# A nanobody against ribosomal protein bS18-alanine N-acetyltransferase

The target is a bacterial [ribosomal protein bS18]-alanine N-acetyltransferase.

Target sequence: MAEKPPARIRKFVVGDINKILEIEEQAFPKTPYTKETFLNYANRLPDTFIIVESGKDIIGYIIFDMSGHVHSTAVKTGYRKKGFGKKLFKHALMCVEKKLWLEVRSKNRAAIEFYKRMGMKIISTIPGYYGNDDALILVLNHKK

Starting nanobody, numbered sequentially along its chain: EVQLVESGGGLVQAGGSLRLSCVASGITIDDTPYAWYRQPPGNERDWVATIIKDRLVYADSVKGRFTVSRDNAKNTLYLQMNSLEPEDTATYYCWDVLNEIWGQGTLVTVSS

All structures and binding changes here are computed predictions, not measurements.

## Round 1: T32V/P33T/L98I

The binder's T32 and P33, in CDR1, rest against target W101. Its L98, in CDR3, touches W101 and K99 and hydrogen-bonds to K99 through the backbone. Swapping in T32V/P33T/L98I is predicted to leave a far weaker binder. No reliable pose emerges, and the blame cannot be divided among the swaps.

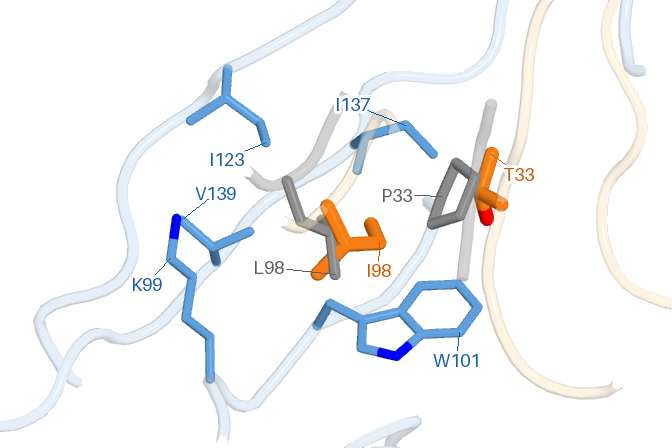
L98I and P33T near target K99, W101 and I137, with old side chains gray, new ones orange and target residues blue. These views use one predicted model apiece and draw its polar contacts as dashes; the discussion ignores those that don't recur across predictions.

## Round 2: K53S/R55K/L98Q

In the binder's CDR2, K53 forms a salt bridge with target D65 and hydrogen bonds to H69 and H71, while R55 lies against target Y129 and bonds to its backbone. Carrying K53S/R55K/L98Q, the modelled complex appears much less stable. Its geometry is uncertain, but shorter CDR2 side chains and a polar residue beside target W101 could all contribute.

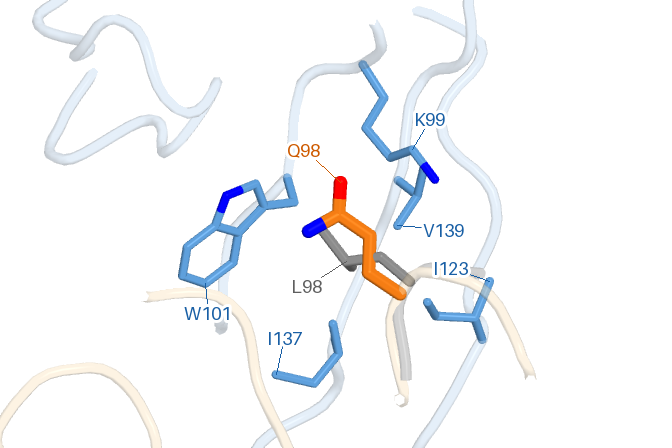
L98Q near target K99, W101 and I123.

## Round 3: N99S

The binder's N99, in CDR3, only grazes target K99. The N99S variant is expected to bind on par with the best design so far, and is not kept. Serine makes the same glancing contact, suggesting that little depends on this side chain.

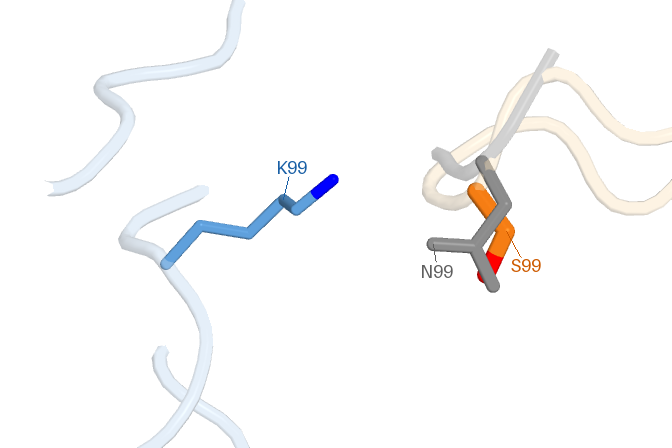
N99S beside target K99.

## Round 4: T32E

The binder's T32 sits against target W101. With T32E, the predicted affinity is lower. Glutamate still reaches W101, but binder K53 stops packing on target H69, and binder L98 loses its backbone bond to target K99. A longer, charged residue may nudge the neighboring loops out of place.

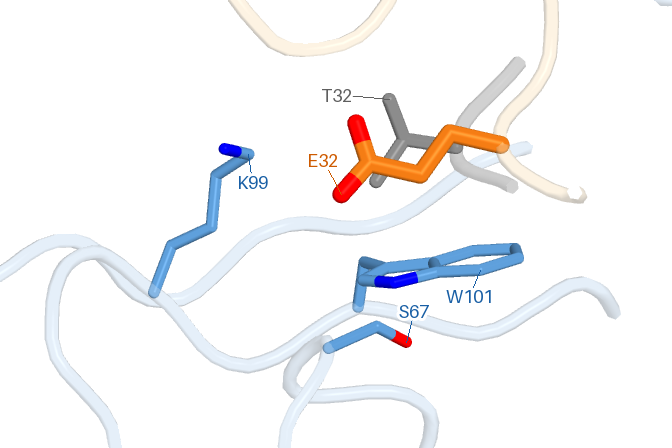
T32E near target S67, K99 and W101.

## Round 5: T32V/P33A/L98M

The binder's T32, P33 and L98 all touch target W101. Swapping in T32V/P33A/L98M is predicted to weaken binding greatly, leaving no dependable pose. The replacements are all nonpolar, so hydrophobicity alone seems insufficient here; shape and proline's rigidity may also count.

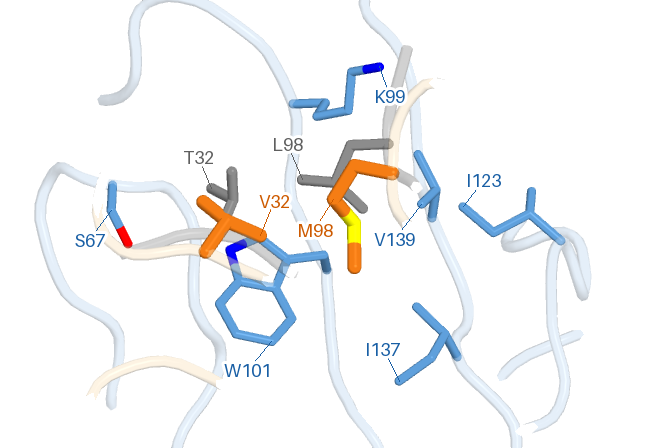
L98M and T32V near target S67, K99 and W101.

## Round 6: T32F

This swap puts an aromatic ring where binder T32 meets target W101. Carrying T32F, the computed complex appears far less stable and cannot be placed with confidence. Together with the glutamate result, this suggests little room at position 32.

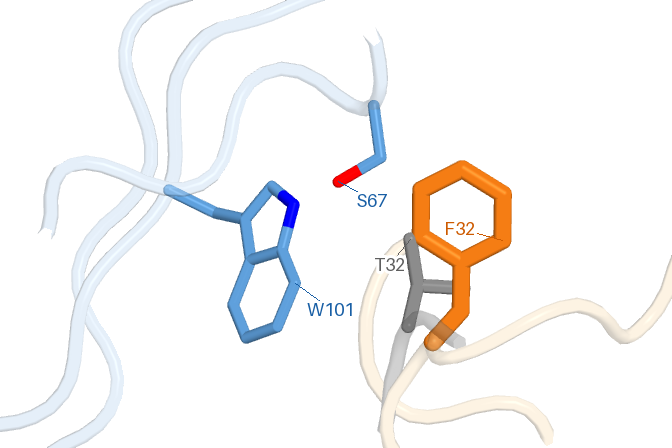
T32F near target S67 and W101.

## Round 7: D54E

The binder's D54, in CDR2, has no lasting contact with the target. The D54E variant is expected to bind about as well as the best design so far, and is set aside. Glutamate also stays clear of the target, which probably explains the tie, although binder K53 gains contact with target W101.

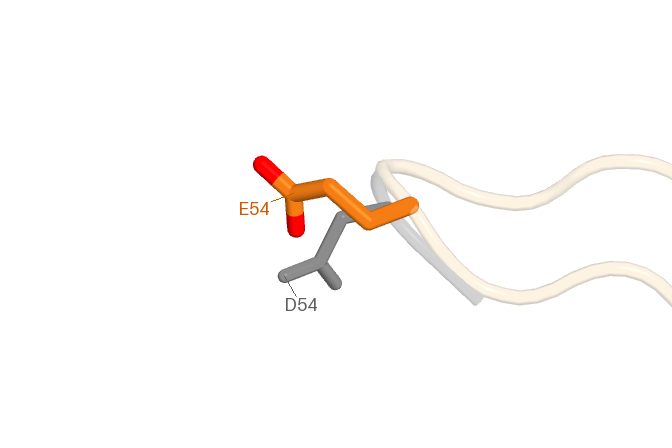
D54E, with no target residue close enough to draw.

## Round 8: P33R/I52L/V97A

The binder's P33 touches target W101, its I52 in CDR2 nestles among W101, I126 and Y129, and its V97 in CDR3 meets I123. The predicted affinity of P33R/I52L/V97A is much lower, with no trustworthy pose. A bulky arginine in place of proline is a plausible cause, but the swaps are not separated.

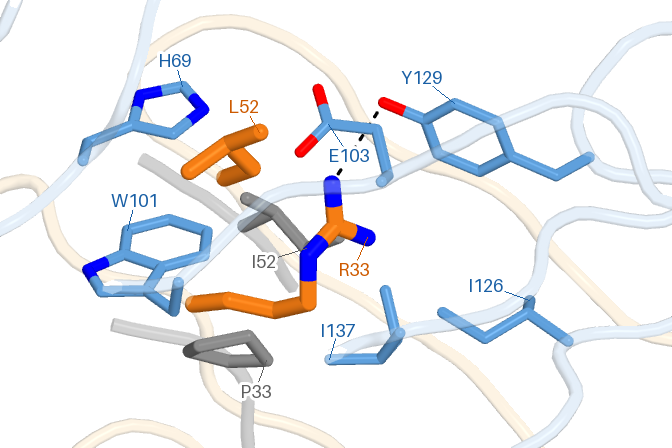
I52L and P33R near target W101, I126 and Y129.

## Round 9: K53F/R55I

The binder's K53 makes polar links to target D65, H69 and H71, and its R55 to the backbone of Y129. Swapping in K53F/R55I is predicted to leave a weaker binder, so the starting design remains the best so far. F53 lies against target H69 and W101, and I55 against Y129. The nonpolar contacts apparently fail to repay the lost salt bridge and hydrogen bonds in this setting.

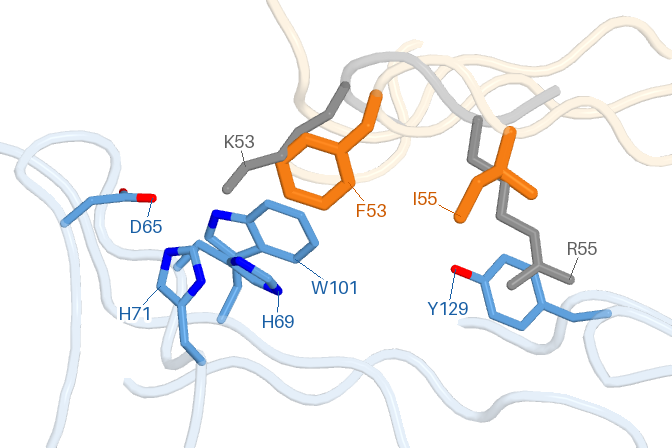
K53F and R55I near target D65, H69, W101 and Y129.

## Round 10: R55K/L98F/E100D

The binder's R55 contacts target Y129, its L98 contacts K99 and W101, and its E100 in CDR3 brushes I123. Carrying R55K/L98F/E100D, the modelled complex appears much less stable and has no settled pose. Phenylalanine may crowd the leucine's site, though the other swaps could share responsibility.

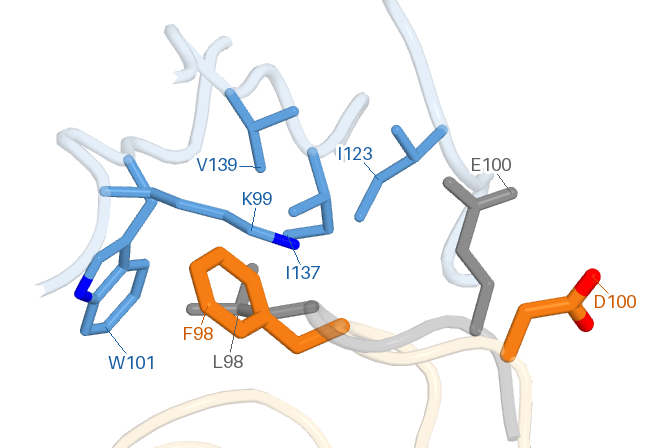
L98F and E100D near target K99, W101 and I123.

## Round 11: D31N/I52L

The binder's D31, in CDR1, skims target W101, while its I52 contacts W101, I126 and Y129. The D31N/I52L variant is expected to bind more strongly and becomes the best design so far.

N31 remains peripheral, whereas L52 keeps the isoleucine's partners and adds target E103. Binder K53 gains a salt bridge to E103 and gives up its hydrogen bond to H69. Leucine's different branching may fit better, but removing the charge at position 31 could also help.

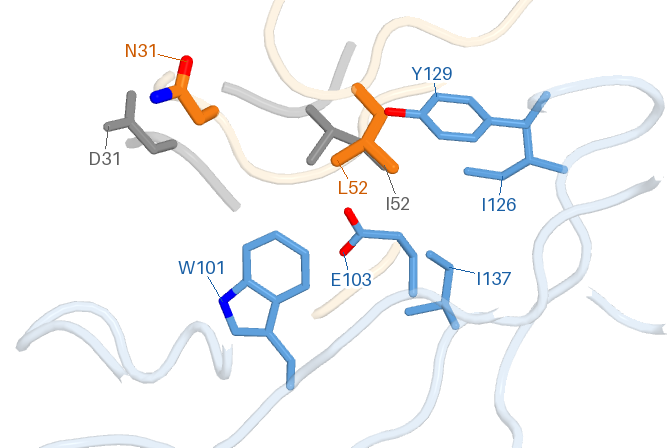
I52L and D31N near target W101, E103, I126 and Y129.

## Round 12: N31Y/L52R/R55F

The binder's N31 is at the edge of target W101, its L52 sits among W101, E103, I126 and Y129, and its R55 bonds to Y129. With N31Y/L52R/R55F, the computed affinity falls sharply, and no credible pose is found. One possible reason is that arginine brings length and charge into a largely nonpolar site.

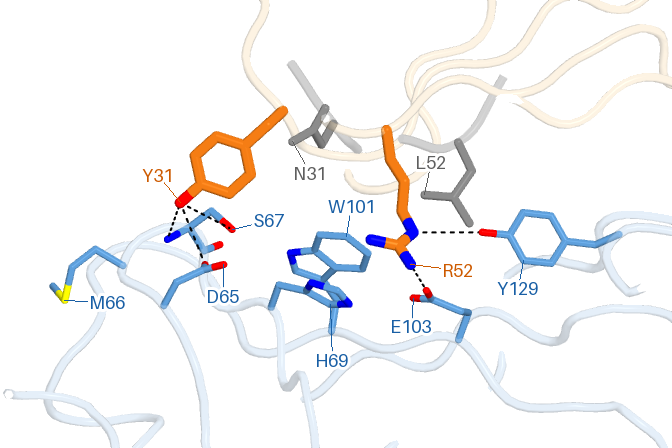
L52R and N31Y near target H69, W101, E103 and Y129.

## Round 13: V97T

The binder's V97 now leans on target I137. Swapping in V97T is predicted to leave an equally good binder, and valine stays. The similarly shaped threonine only brushes target I123, S124 and I137, while binder P33 picks up contact with I137, perhaps offsetting the loss.

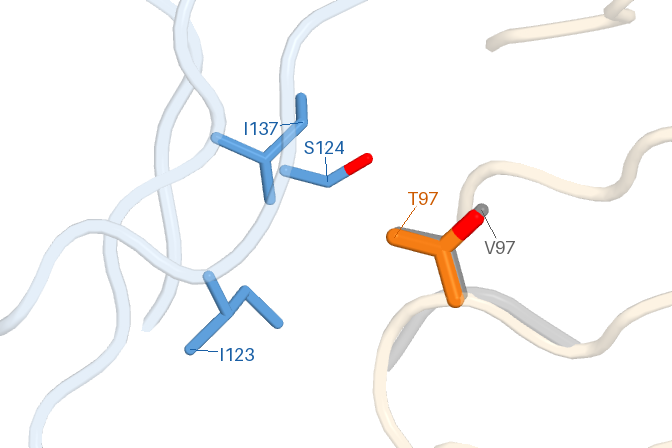
V97T near target I123, S124 and I137.

## Round 14: T32G

The binder's T32 still rests on target W101. Carrying T32G, the modelled complex appears more stable, and the swap is kept. Glycine hardly touches W101, but the adjacent binder P33 gains contact with target I137. Removing the side chain may let the loop settle closer, consistent with the poorer predictions for glutamate and phenylalanine.

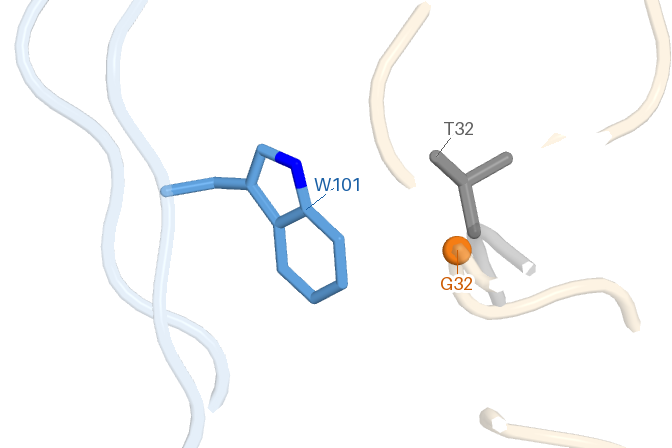
T32G beside target W101.

## Round 15: Y34H/K53F

The binder's Y34, in CDR1, makes no persistent target contact, and its K53 now touches target H69 and pairs with E103. The Y34H/K53F variant is expected to match the best design so far in binding, and is not adopted. H34 stays off the interface, while F53 meets target H69, W101 and E103. The ring's packing may roughly balance the lost salt bridge.

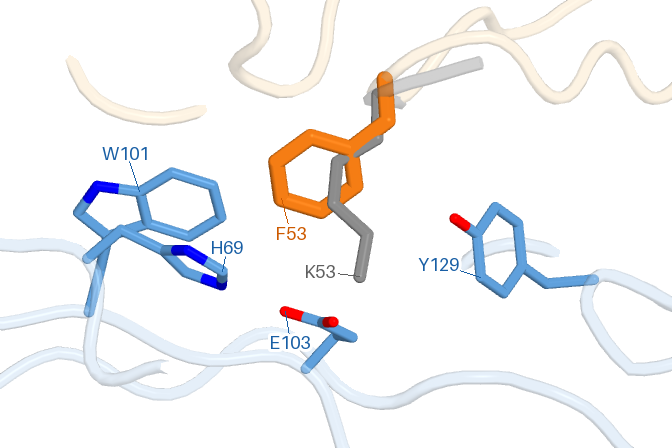
K53F near target H69, W101 and E103.

## Round 16: K53F/R55I/L56T

The binder's K53 contacts target H69 and E103, its R55 bonds to Y129, and its L56, also in CDR2, has no steady partner. The predicted affinity of K53F/R55I/L56T is higher, making it the best design so far.

F53 lies against target H69 and W101, and I55 against Y129. T56 makes no lasting contact, and binder V57 loosens from Y129. The same swaps at 53 and 55 were unfavorable in round 9, so the difference presumably comes from L56T, the swaps kept since then, or both. The contacts do not settle which.

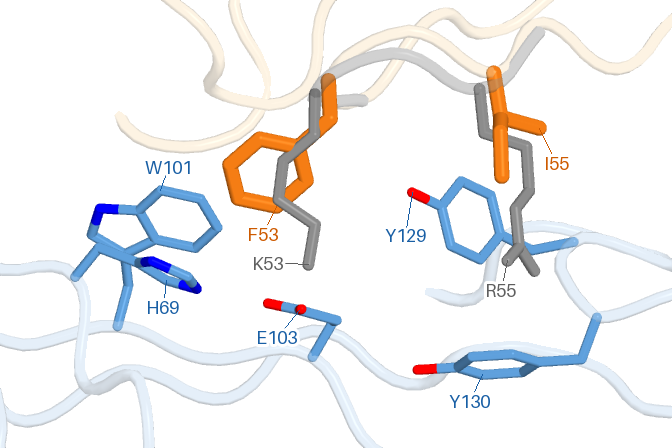
K53F and R55I near target H69, W101 and Y129.

## Round 17: L52R/F53Y

The binder's L52 contacts target W101, E103, I126 and Y129, with a backbone hydrogen bond to Y129, while its F53 meets H69 and W101. Swapping in L52R/F53Y is predicted to leave a far weaker binder, without a convincing pose. As in round 12, suspicion falls on R52, although tyrosine's added hydroxyl may also fit poorly.

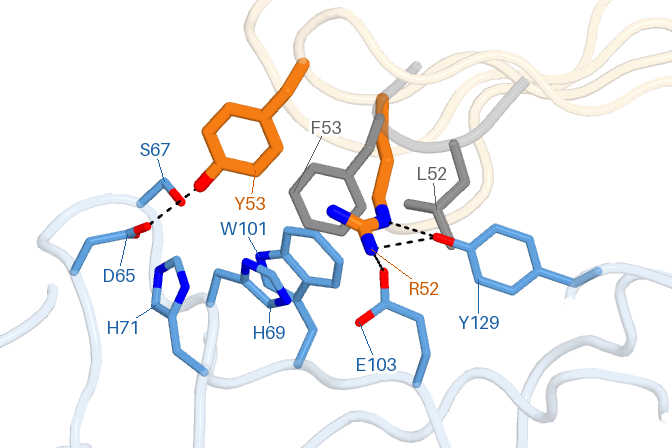
L52R and F53Y near target H69, W101, E103 and Y129.

## Round 18: V57F/N99K

The binder's V57, in CDR2, lightly touches the target from I126 to Y129, and its N99 grazes target K98. Carrying V57F/N99K, the computed complex appears much less stable, and its pose is unresolved. Phenylalanine might crowd the target loop, or the new lysine might be repelled by target K98 and K99.

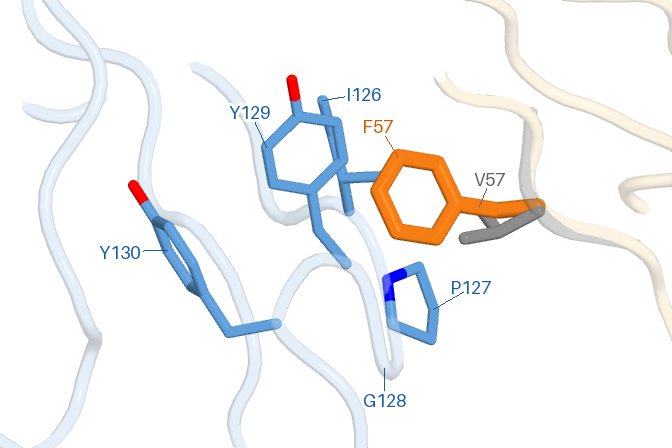
V57F, with the variant laid onto the earlier design's pose, near target I126, P127, G128 and Y129.

## What the target wants from a binder

The best design overall comes from round 16 and carries D31N/T32G/I52L/K53F/R55I/L56T. It is predicted to bind far more strongly than the starting nanobody, with a confidently modelled interface.

Final sequence: EVQLVESGGGLVQAGGSLRLSCVASGITIDNGPYAWYRQPPGNERDWVATILFDITVYADSVKGRFTVSRDNAKNTLYLQMNSLEPEDTATYYCWDVLNEIWGQGTLVTVSS

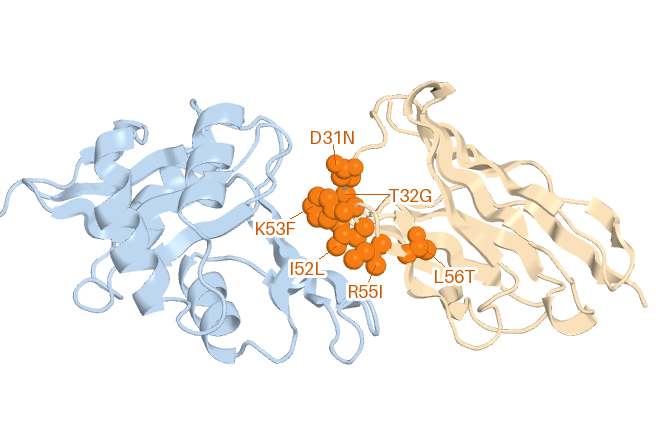
The final complex, with the target pale blue, the binder pale orange and side chains that differ from the start as orange spheres.

The predictions favor a mostly nonpolar face built around target W101, which the binder's P33, L52, F53 and L98 all touch. Binder L52 also reaches target E103, I126 and Y129, and P33 reaches I137. The binder's framework W47 covers target P127, and its T50 meets I126. Backbone hydrogen bonds from binder L52 to target Y129 and from binder L98 to target K99 complete the fit.

On the binder, the predictions favor glycine at 32, proline at 33 and leucine at 52 and 98. Phenylalanine at 53 and isoleucine at 55 are favored only alongside the other retained swaps. Conservative changes at 54, 97 and 99 appear neutral.

The clearest thing to avoid is a large or charged residue at binder position 32. Every variant that replaces P33 or L98, or introduces R52, is also predicted to bind far more weakly, as is V57F/N99K, though none of these swaps is tested alone.